Mutations in an antibody Fv against a DUF386 protein

The target, a DUF386 domain-containing protein from Planctomycetota: MIIDRLSRAAQYRCLSPHISKAIDFITRADVETLACGEYELDGRSVYGIVQEYDTILSGENQLSRGTWEAHRKYIDLQLVVSGREGIGWADISTLAAGDYNSQQDFMPLVGDGHVLTLVAGSFMLLYPWDGHMPRLAVGEPEHVRKVVVKITYEDSSRG

The starting Fv: VH: QVQLQQSGAELARPGASVKLSCKASGYSFSDSTINWVKQRTGQGLEWIGEISLFFDLIYYNEKFKGKATLTADKSSSTAYMQLSSLTSEDSAVYFCTRRRRLTSSGKLPREYWGQGTLVTVSA VL: QAVVTQESALTTSPGETVTLTCRSSTGAVTALDGANWVQEKPDHLFTGLIGGTSNRLPGVPARFSGSLIGDKAALTITGAQTEDEAIYFCALRYSTTLVFGGGTKLTVL

The two are predicted to dock like this:
């Protein structure tokens, strides 16, 4: 897992060509004014999603009331454009995994972890071993504008 | 009330440099994204670059890298553009624009334009 | 380098619907190009109209709309008014670079 500010995002281009394309998207000068929807950056290998929603699950015990998730096909690069969002994080080895849904690239998880706060201009890079729980309120629920880039994960250990 | 006040006309010799200013008033300067645009007489607009004060990002049109340098001074709420190694091709009116970062209300920001600064490079 | 092409001039009448277009030299215009539209009136009076292809900016009259039509971005003025006589620039984003078209002079007679 990586968490950083948009002003320092360029240093992570070296991680892969696909991550470099994702970083180009989140560092666009017009990222704040893009319409909600999907954007193909390299077909379905790298695509962006611009979305808006209200955060939920305010107060203590947020992580026991939400659903943990992880992905196998895609790395997530998640940018908060406006508002604030809490994201639960834990390594999947510390969580109890449910069944993986290959159609949705979704694995539900149960357990505990840490809440990380993303303010506007902050991003996270979440690999398949990063269990996470998005949409958490930071204090009171608030409206957020978010960009998620789905980046195909290539693991040479997967035959 | 939001306003952008640009510096006065510049008359310069070839090879010199000029520094144009764009003073902003109204909402917090640190919430600003400032663009710079060139317009030659009887021609269209060219985008020079952008500075995002909230995200701490600066973008340049490749054509203007090495020609233009964008800076800002938060204490005076002023953005600057320096043009170096001037030639007759740099004679134009230069505009700054300003928009606020997207707020949590989800409303799109207004775009404000300065009055322009005429730069004349003598042959 | 990418070139953005607009009609040089168009003429319309009050109450008519007019559509200005914006074409890219690199291919079809898509939502990823983030088309912007700006109005210039005499004495360098600029007003941003549309951002992100179709998003009307605050304070812009509802008669202005942005869209994609075929391979082009479009600005449509539904029920043109005499005060809409102006030069209209579109801009497309190519990666980090914004490129303006040559502008369309709209005359309303």
């Amino acid at each position: 897992m990586i968490i950083d500010r948009l002003s320092r995002a360029a240093q992570y281009r070296c991680l892969s060509p696909h991550i470099s394309k994702a970083i180009d998207f989140i560092t666009r000068a017009d990222v704040e004014t893009l319409a909600c929807g999907e954007y193909e950056l390299d077909g379905r290998s790298v695509y962006g999603i611009v979305q808006e929603y209200d955060t939920i699950l305010s107060g203590e015990n947020q992580l026991s009331r939400g659903t943990w998730e992880a992905h196998r096909k895609y790395i997530d690069l998640q940018l908060v454009v406006s508002g604030r969002e809490g994201i639960g994080w834990a390594d999947i080895s510390t969580l109890a995994a449910g069944d993986y849904n290959s159609q949705q690239d979704f694995m539900p998880l149960v357990g505990d972890g840490h809440v990380l706060t993303l303010v506007a201009g902050s991003f996270m890079l979440l690999y398949p071993w990063d269990g996470h729980m998005p949409r958490l309120a930071v204090g009171e629920p608030e409206h957020v504008r978010k960009v998620v880039v789905k980046i195909t994960y290539e693991d040479s250990s997967r035959g | 009330q939001v306003q952008l006040q640009q510096s006065g006309a510049e008359l310069a010799r070839p090879g010199a440099s000029v520094k144009l200013s764009c003073k902003a008033s109204g909402y917090s300067f640190s919430d600003s994204t400032i663009n710079w645009v060139k317009q030659r007489t009887g021609q269209g607009l060219e985008w020079i670059g952008e500075i995002s004060l909230f995200f701490d990002l600066i973008y340049y049109n490749e054509k203007f890298k090495g020609k233009a340098t964008l800076t800002a001074d938060k204490s005076s709420s002023t953005a600057y553009m320096q043009l170096s190694s001037l030639t007759s091709e740099d004679s134009a009116v230069y505009f700054c624009t300003r928009r606020r970062r997207l707020t949590s209300s989800g409303k799109l920001p207004r775009e404000y334009w300065g009055q322009g600064t005429l730069v004349t490079v003598s042959a | 380098q990418a070139v953005v092409t607009q009609e040089s001039a168009l003429t319309t009448s009050p109450g008519e619907t007019v559509t200005l277009t914006c074409r890219s030299s690199t291919g079809a215009v898509t939502a990823l190009d983030g088309a912007n539209w700006v109005q210039e009136k005499p004495d360098h009076l600029f007003t941003g109209l549309i951002g992100g292809t179709s998003n009307r900016l605050p304070g812009v009259p509802a008669r202005f709309s942005g869209s994609l039509i075929g391979d082009k971005a479009a600005l449509t003025i539904t029920g043109a008014q005499t005060e809409d006589e102006a030069i209209y620039f579109c801009a497309l984003r190519y990666s980090t670079t914004l490129v303006f078209g040559g502008g369309t002079k709209l005359t309303v007679l």

The site centres on the target's Arg28–Leu34 loop, with Leu6, Phe25, Tyr39, Ala120 and Arg145 among the surrounding residues. It offers hydrophobic patches, exposed backbone and the acidic Asp30 and Glu32. Antibody residues are marked VH or VL and numbered sequentially along each chain; unmarked residues are the target's. Every structure and binding outcome here is a prediction, with no affinity measurement behind it.

1. Changing VH arginine 101 to leucine is predicted to be very harmful. The arginine only grazes Glu32, yet the mutant cannot be placed confidently on the target. Losing a positive charge near that acid may matter, though so faint a contact explains little.

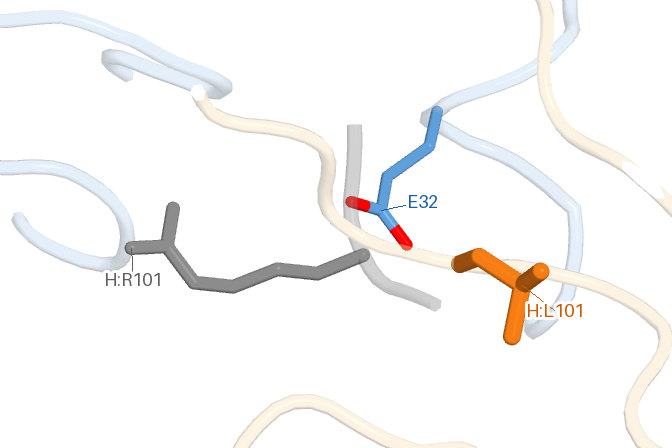
VH arginine 101 to leucine near Glu32, overlaid on the earlier pose, with the old side chain gray, the new one orange and the target blue. In every panel, a dashed line is a polar contact in that particular model; the description keeps to bonds found in a majority of the models.

2. A mutant combining VH leucine 57 to methionine, arginine 99 to tyrosine and serine 104 to threonine underperforms badly in silico. Originally, VH Leu57 packs against Leu6 and Ser7, VH Arg99 hydrogen-bonds to the Ala29 backbone, and VH Ser104 brushes Ser82 and His143. No reliable pose emerges, and no single mutation can be blamed.

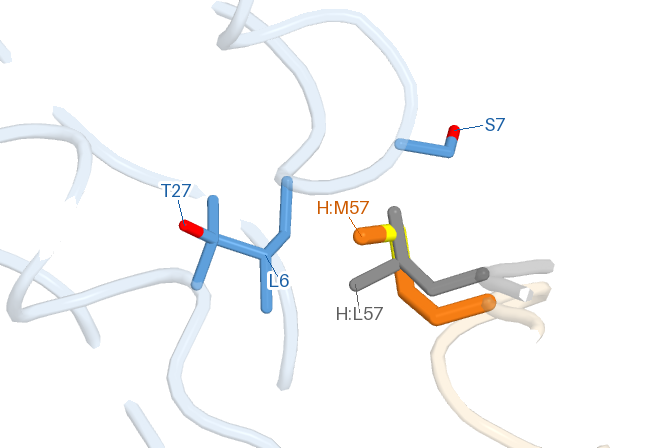
VH leucine 57 to methionine, with Leu6, Ser7 and Thr27.

3. With VL asparagine 55 to tyrosine, predicted binding falls sharply. The asparagine lies lightly against Thr33 and Ala35, whereas the mutant has no dependable pose. This edge of the site may lack room for a larger side chain.

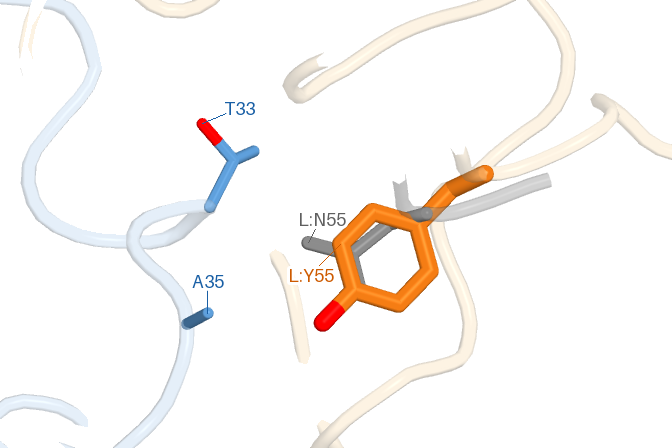
VL asparagine 55 to tyrosine, with Thr33 and Ala35.

4. VH phenylalanine 55 to tryptophan underperforms in silico. The phenylalanine nestles among Leu6, Glu32 and Gly121, and with tryptophan the placement becomes uncertain. Both are aromatic, so the shape of the ring probably matters.

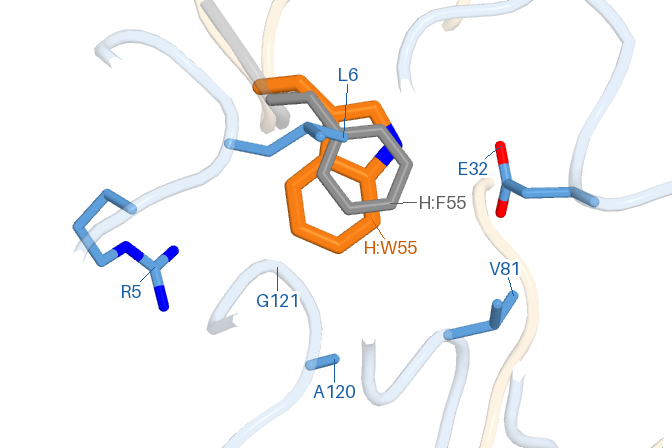
VH phenylalanine 55 to tryptophan, with Leu6, Glu32, Ala120 and Gly121.

5. Together, VH leucine 57 to arginine, VH leucine 102 to isoleucine and VL leucine 32 to alanine are predicted to do great harm. VH Leu57 normally covers Leu6 and Ser7; VH Leu102 meets Glu32, Ser82 and Arg145; VL Leu32 rests on Phe25, Tyr39 and Leu41. Three packing positions are disturbed at once, which may be why no trustworthy pose remains.

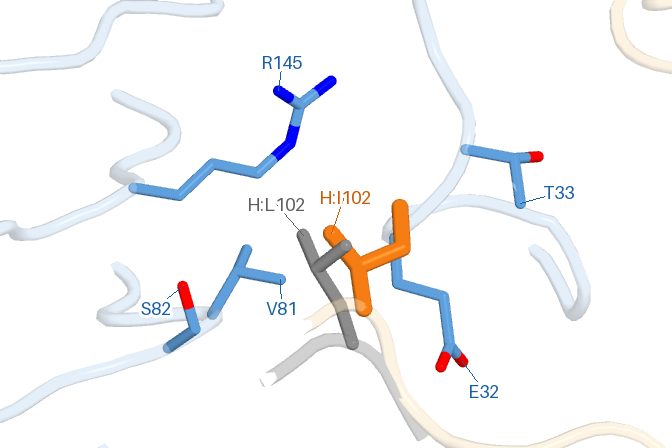
VH leucine 102 to isoleucine, with Glu32, Ser82 and Arg145.

6. The mutant carrying VL leucine 32 to methionine, glycine 34 to serine and tyrosine 94 to phenylalanine outperforms the starting Fv in silico and becomes the best design so far. VL Met32 keeps the backbone hydrogen bond to Arg28 and the packing on Phe25 and Tyr39, but loses Leu41. Where glycine scarcely reaches Arg28 and Asp30, VL Ser34 hydrogen-bonds to Asp30. Neither residue at VL 94 makes lasting contact. A hydroxyl suits a carboxylate, so the serine is a plausible contributor, but its effect is not isolated.

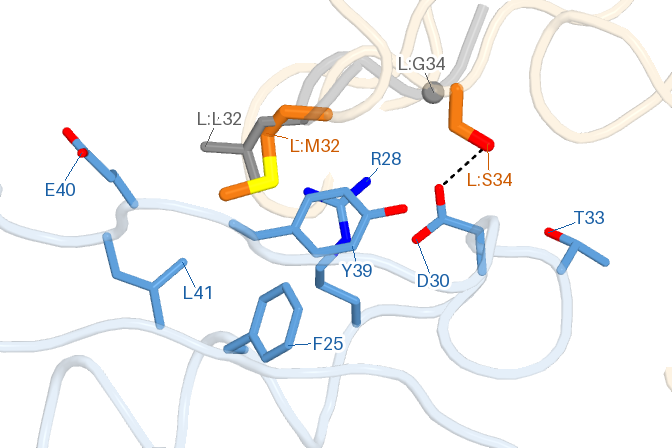
VL leucine 32 to methionine and glycine 34 to serine, with Phe25, Arg28, Asp30 and Tyr39.

7. On its own, VH leucine 102 to isoleucine is predicted to be harmful. Both residues pack on Glu32 and hydrogen-bond to it through their backbone, and isoleucine even adds Thr33. The contacts do not explain the loss; perhaps the loop prefers leucine's shape.

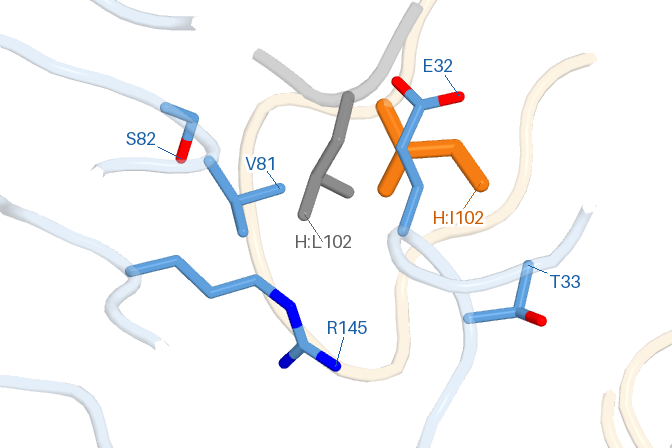
VH leucine 102 to isoleucine, with Glu32 and Thr33.

8. VH aspartate 56 to glutamate is predicted to be helpful and is carried forward. Either acid just skims Ser7, while elsewhere VH Leu102 regains its packing on Ser82. Any benefit seems indirect.

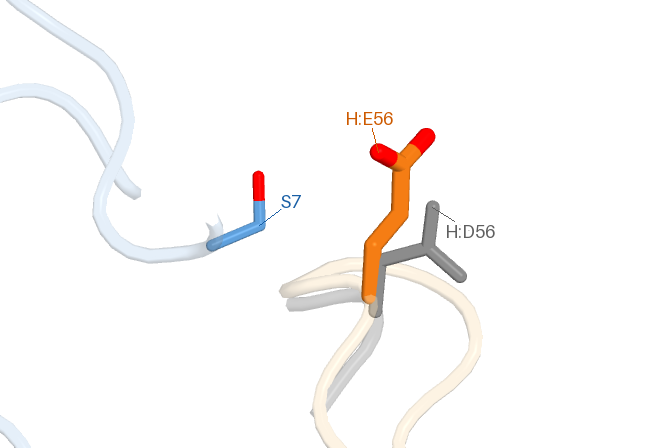
VH aspartate 56 to glutamate, with Ser7.

9. Combining VH leucine 57 to tyrosine, VH serine 104 to asparagine and VL arginine 93 to asparagine gives a mutant that greatly underperforms in silico. Beforehand, VH Leu57 sits on Leu6 and Ser7, VH Ser104 lightly touches the patch around Ser82 and His143, and VL Arg93 lies against Asp30. Afterwards the pose is unresolved. Added bulk or the lost positive charge beside Asp30 could be responsible.

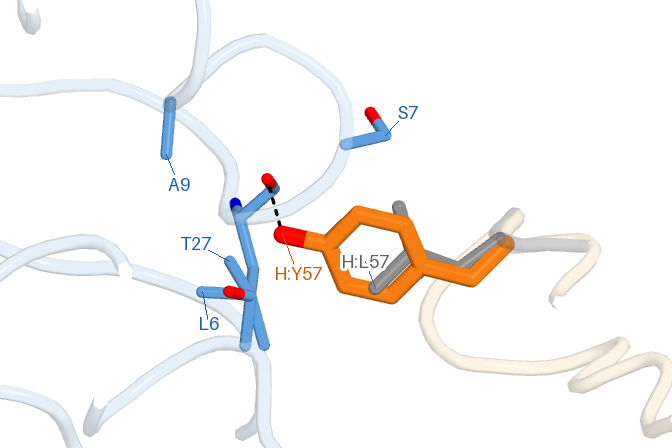
VH leucine 57 to tyrosine, with Leu6, Ser7 and Thr27.

10. Changing VH phenylalanine 55 to arginine lowers predicted binding. Arginine keeps Leu6 and hydrogen-bonds to the backbone of Arg28 and Ala29, but gives up the packing on Glu32 and Gly121. Taken with the tryptophan mutant, this suggests that phenylalanine's fit is worth more than extra bulk or hydrogen bonds.

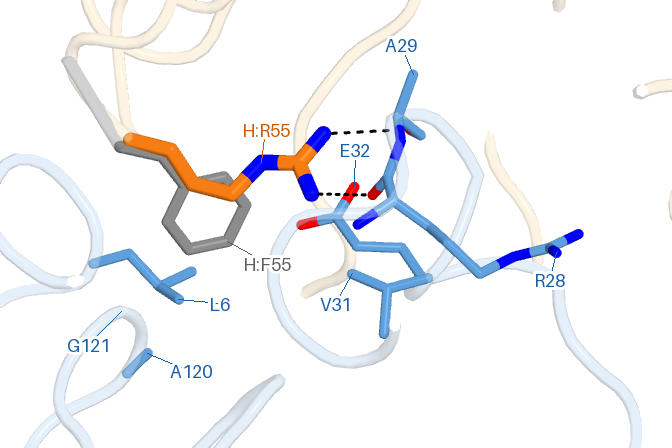
VH phenylalanine 55 to arginine, with Leu6, Arg28, Ala29, Glu32 and Gly121.

11. VL asparagine 55 to glutamine underperforms the best design so far in silico. The light touch on Thr33 disappears. VH Ser104 gains packing on His143, but VH Leu102 loses Ser82 and VL Ser34 no longer packs on Asp30. As with tyrosine, a larger residue here seems to unsettle the interface.

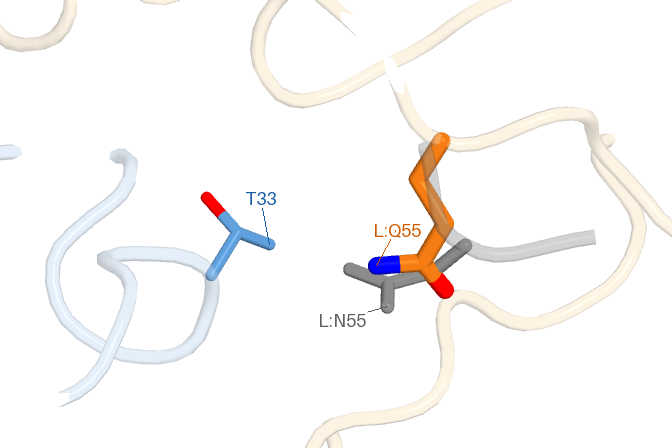
VL asparagine 55 to glutamine, with Thr33.

12. Changing VL glycine 51 to glutamine is predicted to help, giving a new best design so far. This framework glycine has no consistent target contact, whereas glutamine packs against Thr33. Its long, uncharged side chain probably fills a gap beside that polar residue.

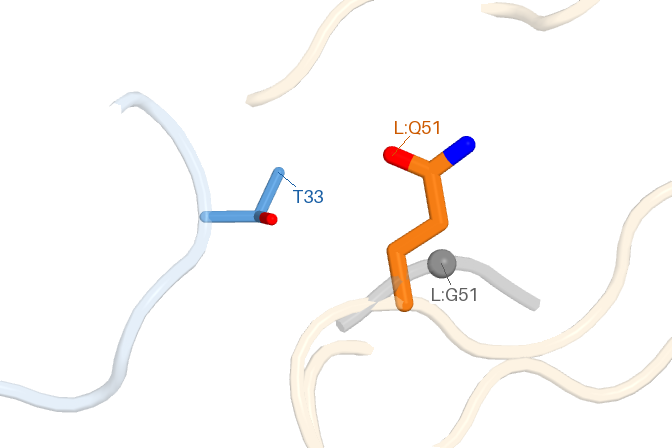
VL glycine 51 to glutamine, with Thr33.

13. VH leucine 102 to alanine, joined by VL methionine 32 to leucine and serine 34 to glycine, is predicted to be strongly harmful. VH Ala102 holds on to Glu32 but loses the leucine's contacts with Ser82 and Arg145. VL Leu32 trades packing on Arg28 for Phe25 and Leu41, while VL Gly34 forfeits the Asp30 hydrogen bond. VH Tyr59 gains packing on Thr27, and VL Arg93 comes close to the like-charged Arg28. The lost contacts and possible repulsion may all contribute.

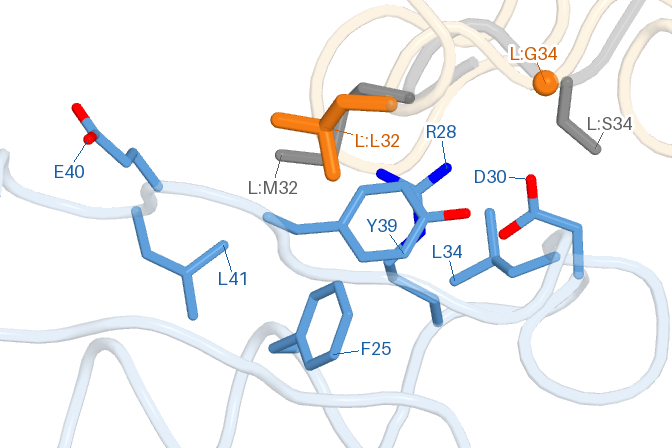
VL methionine 32 to leucine and serine 34 to glycine, with Phe25, Arg28, Asp30, Tyr39 and Leu41.

14. In silico, VL glycine 52 to arginine underperforms by a wide margin. The glycine hardly meets Thr33, while arginine packs on it and hydrogen-bonds to its backbone; VH Arg101 also gains a bond to the Val81 backbone. However, VH Leu102 loses Ser82 and Arg145, and VL Ala31 loses Tyr39. The large side chain may shift the Fv away from more valuable contacts.

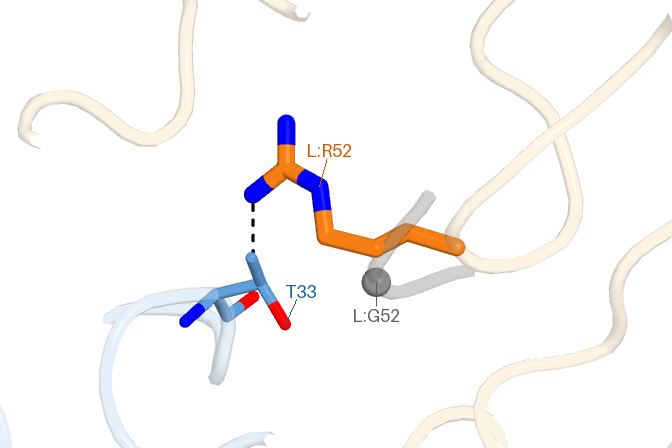
VL glycine 52 to arginine, with Thr33.

The best design overall is mutant 12, which far outperforms the starting Fv in silico and has a confidently modelled interface. It carries VH Glu56 and VL Met32, Ser34, Gln51 and Phe94.

Its sequence: VH: QVQLQQSGAELARPGASVKLSCKASGYSFSDSTINWVKQRTGQGLEWIGEISLFFELIYYNEKFKGKATLTADKSSSTAYMQLSSLTSEDSAVYFCTRRRRLTSSGKLPREYWGQGTLVTVSA VL: QAVVTQESALTTSPGETVTLTCRSSTGAVTAMDSANWVQEKPDHLFTGLIQGTSNRLPGVPARFSGSLIGDKAALTITGAQTEDEAIYFCALRFSTTLVFGGGTKLTVL

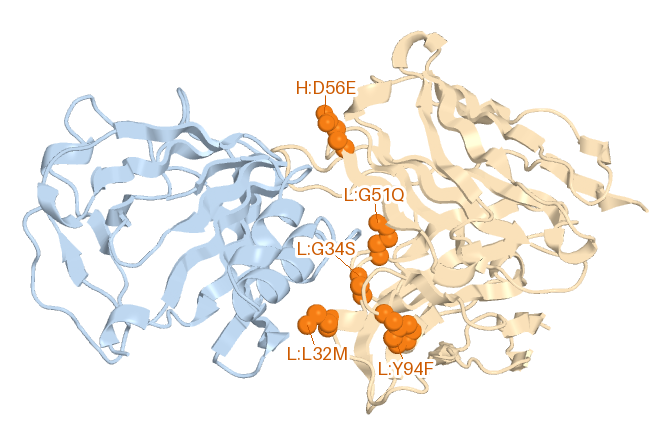
The final complex, with the target pale blue, the Fv pale orange and side chains that differ from the start as orange spheres.

The predictions favor hydrophobic side chains of particular shapes around the central loop. VH Phe55 fits among Leu6, Glu32 and Gly121, and VH Leu102 spans Glu32, Ser82 and Arg145. Supporting packing comes from VH Phe54 on Ala120, VH Leu57 on Leu6 and Ser7, VH Tyr59 on Arg28 and Ala29, and VL Ala31 and Met32 on Tyr39.

On the loop itself, they favor positive charges and hydrogen-bond donors facing the acids: VH Arg99 forms a salt bridge with Glu32, and VL Arg93 forms one with Asp30, which also accepts a bond from VL Ser34. Thr33 suits neutral amides, with VL Gln51 packing against it and VL Asn55 bonding to its backbone.

The models also favor keeping VH Arg101 and Glu56, despite their faint contacts. They argue against enlarging VL 55, putting arginine at VL 52, reshaping VH 55 or 102, and gaining hydrogen bonds at the expense of established packing.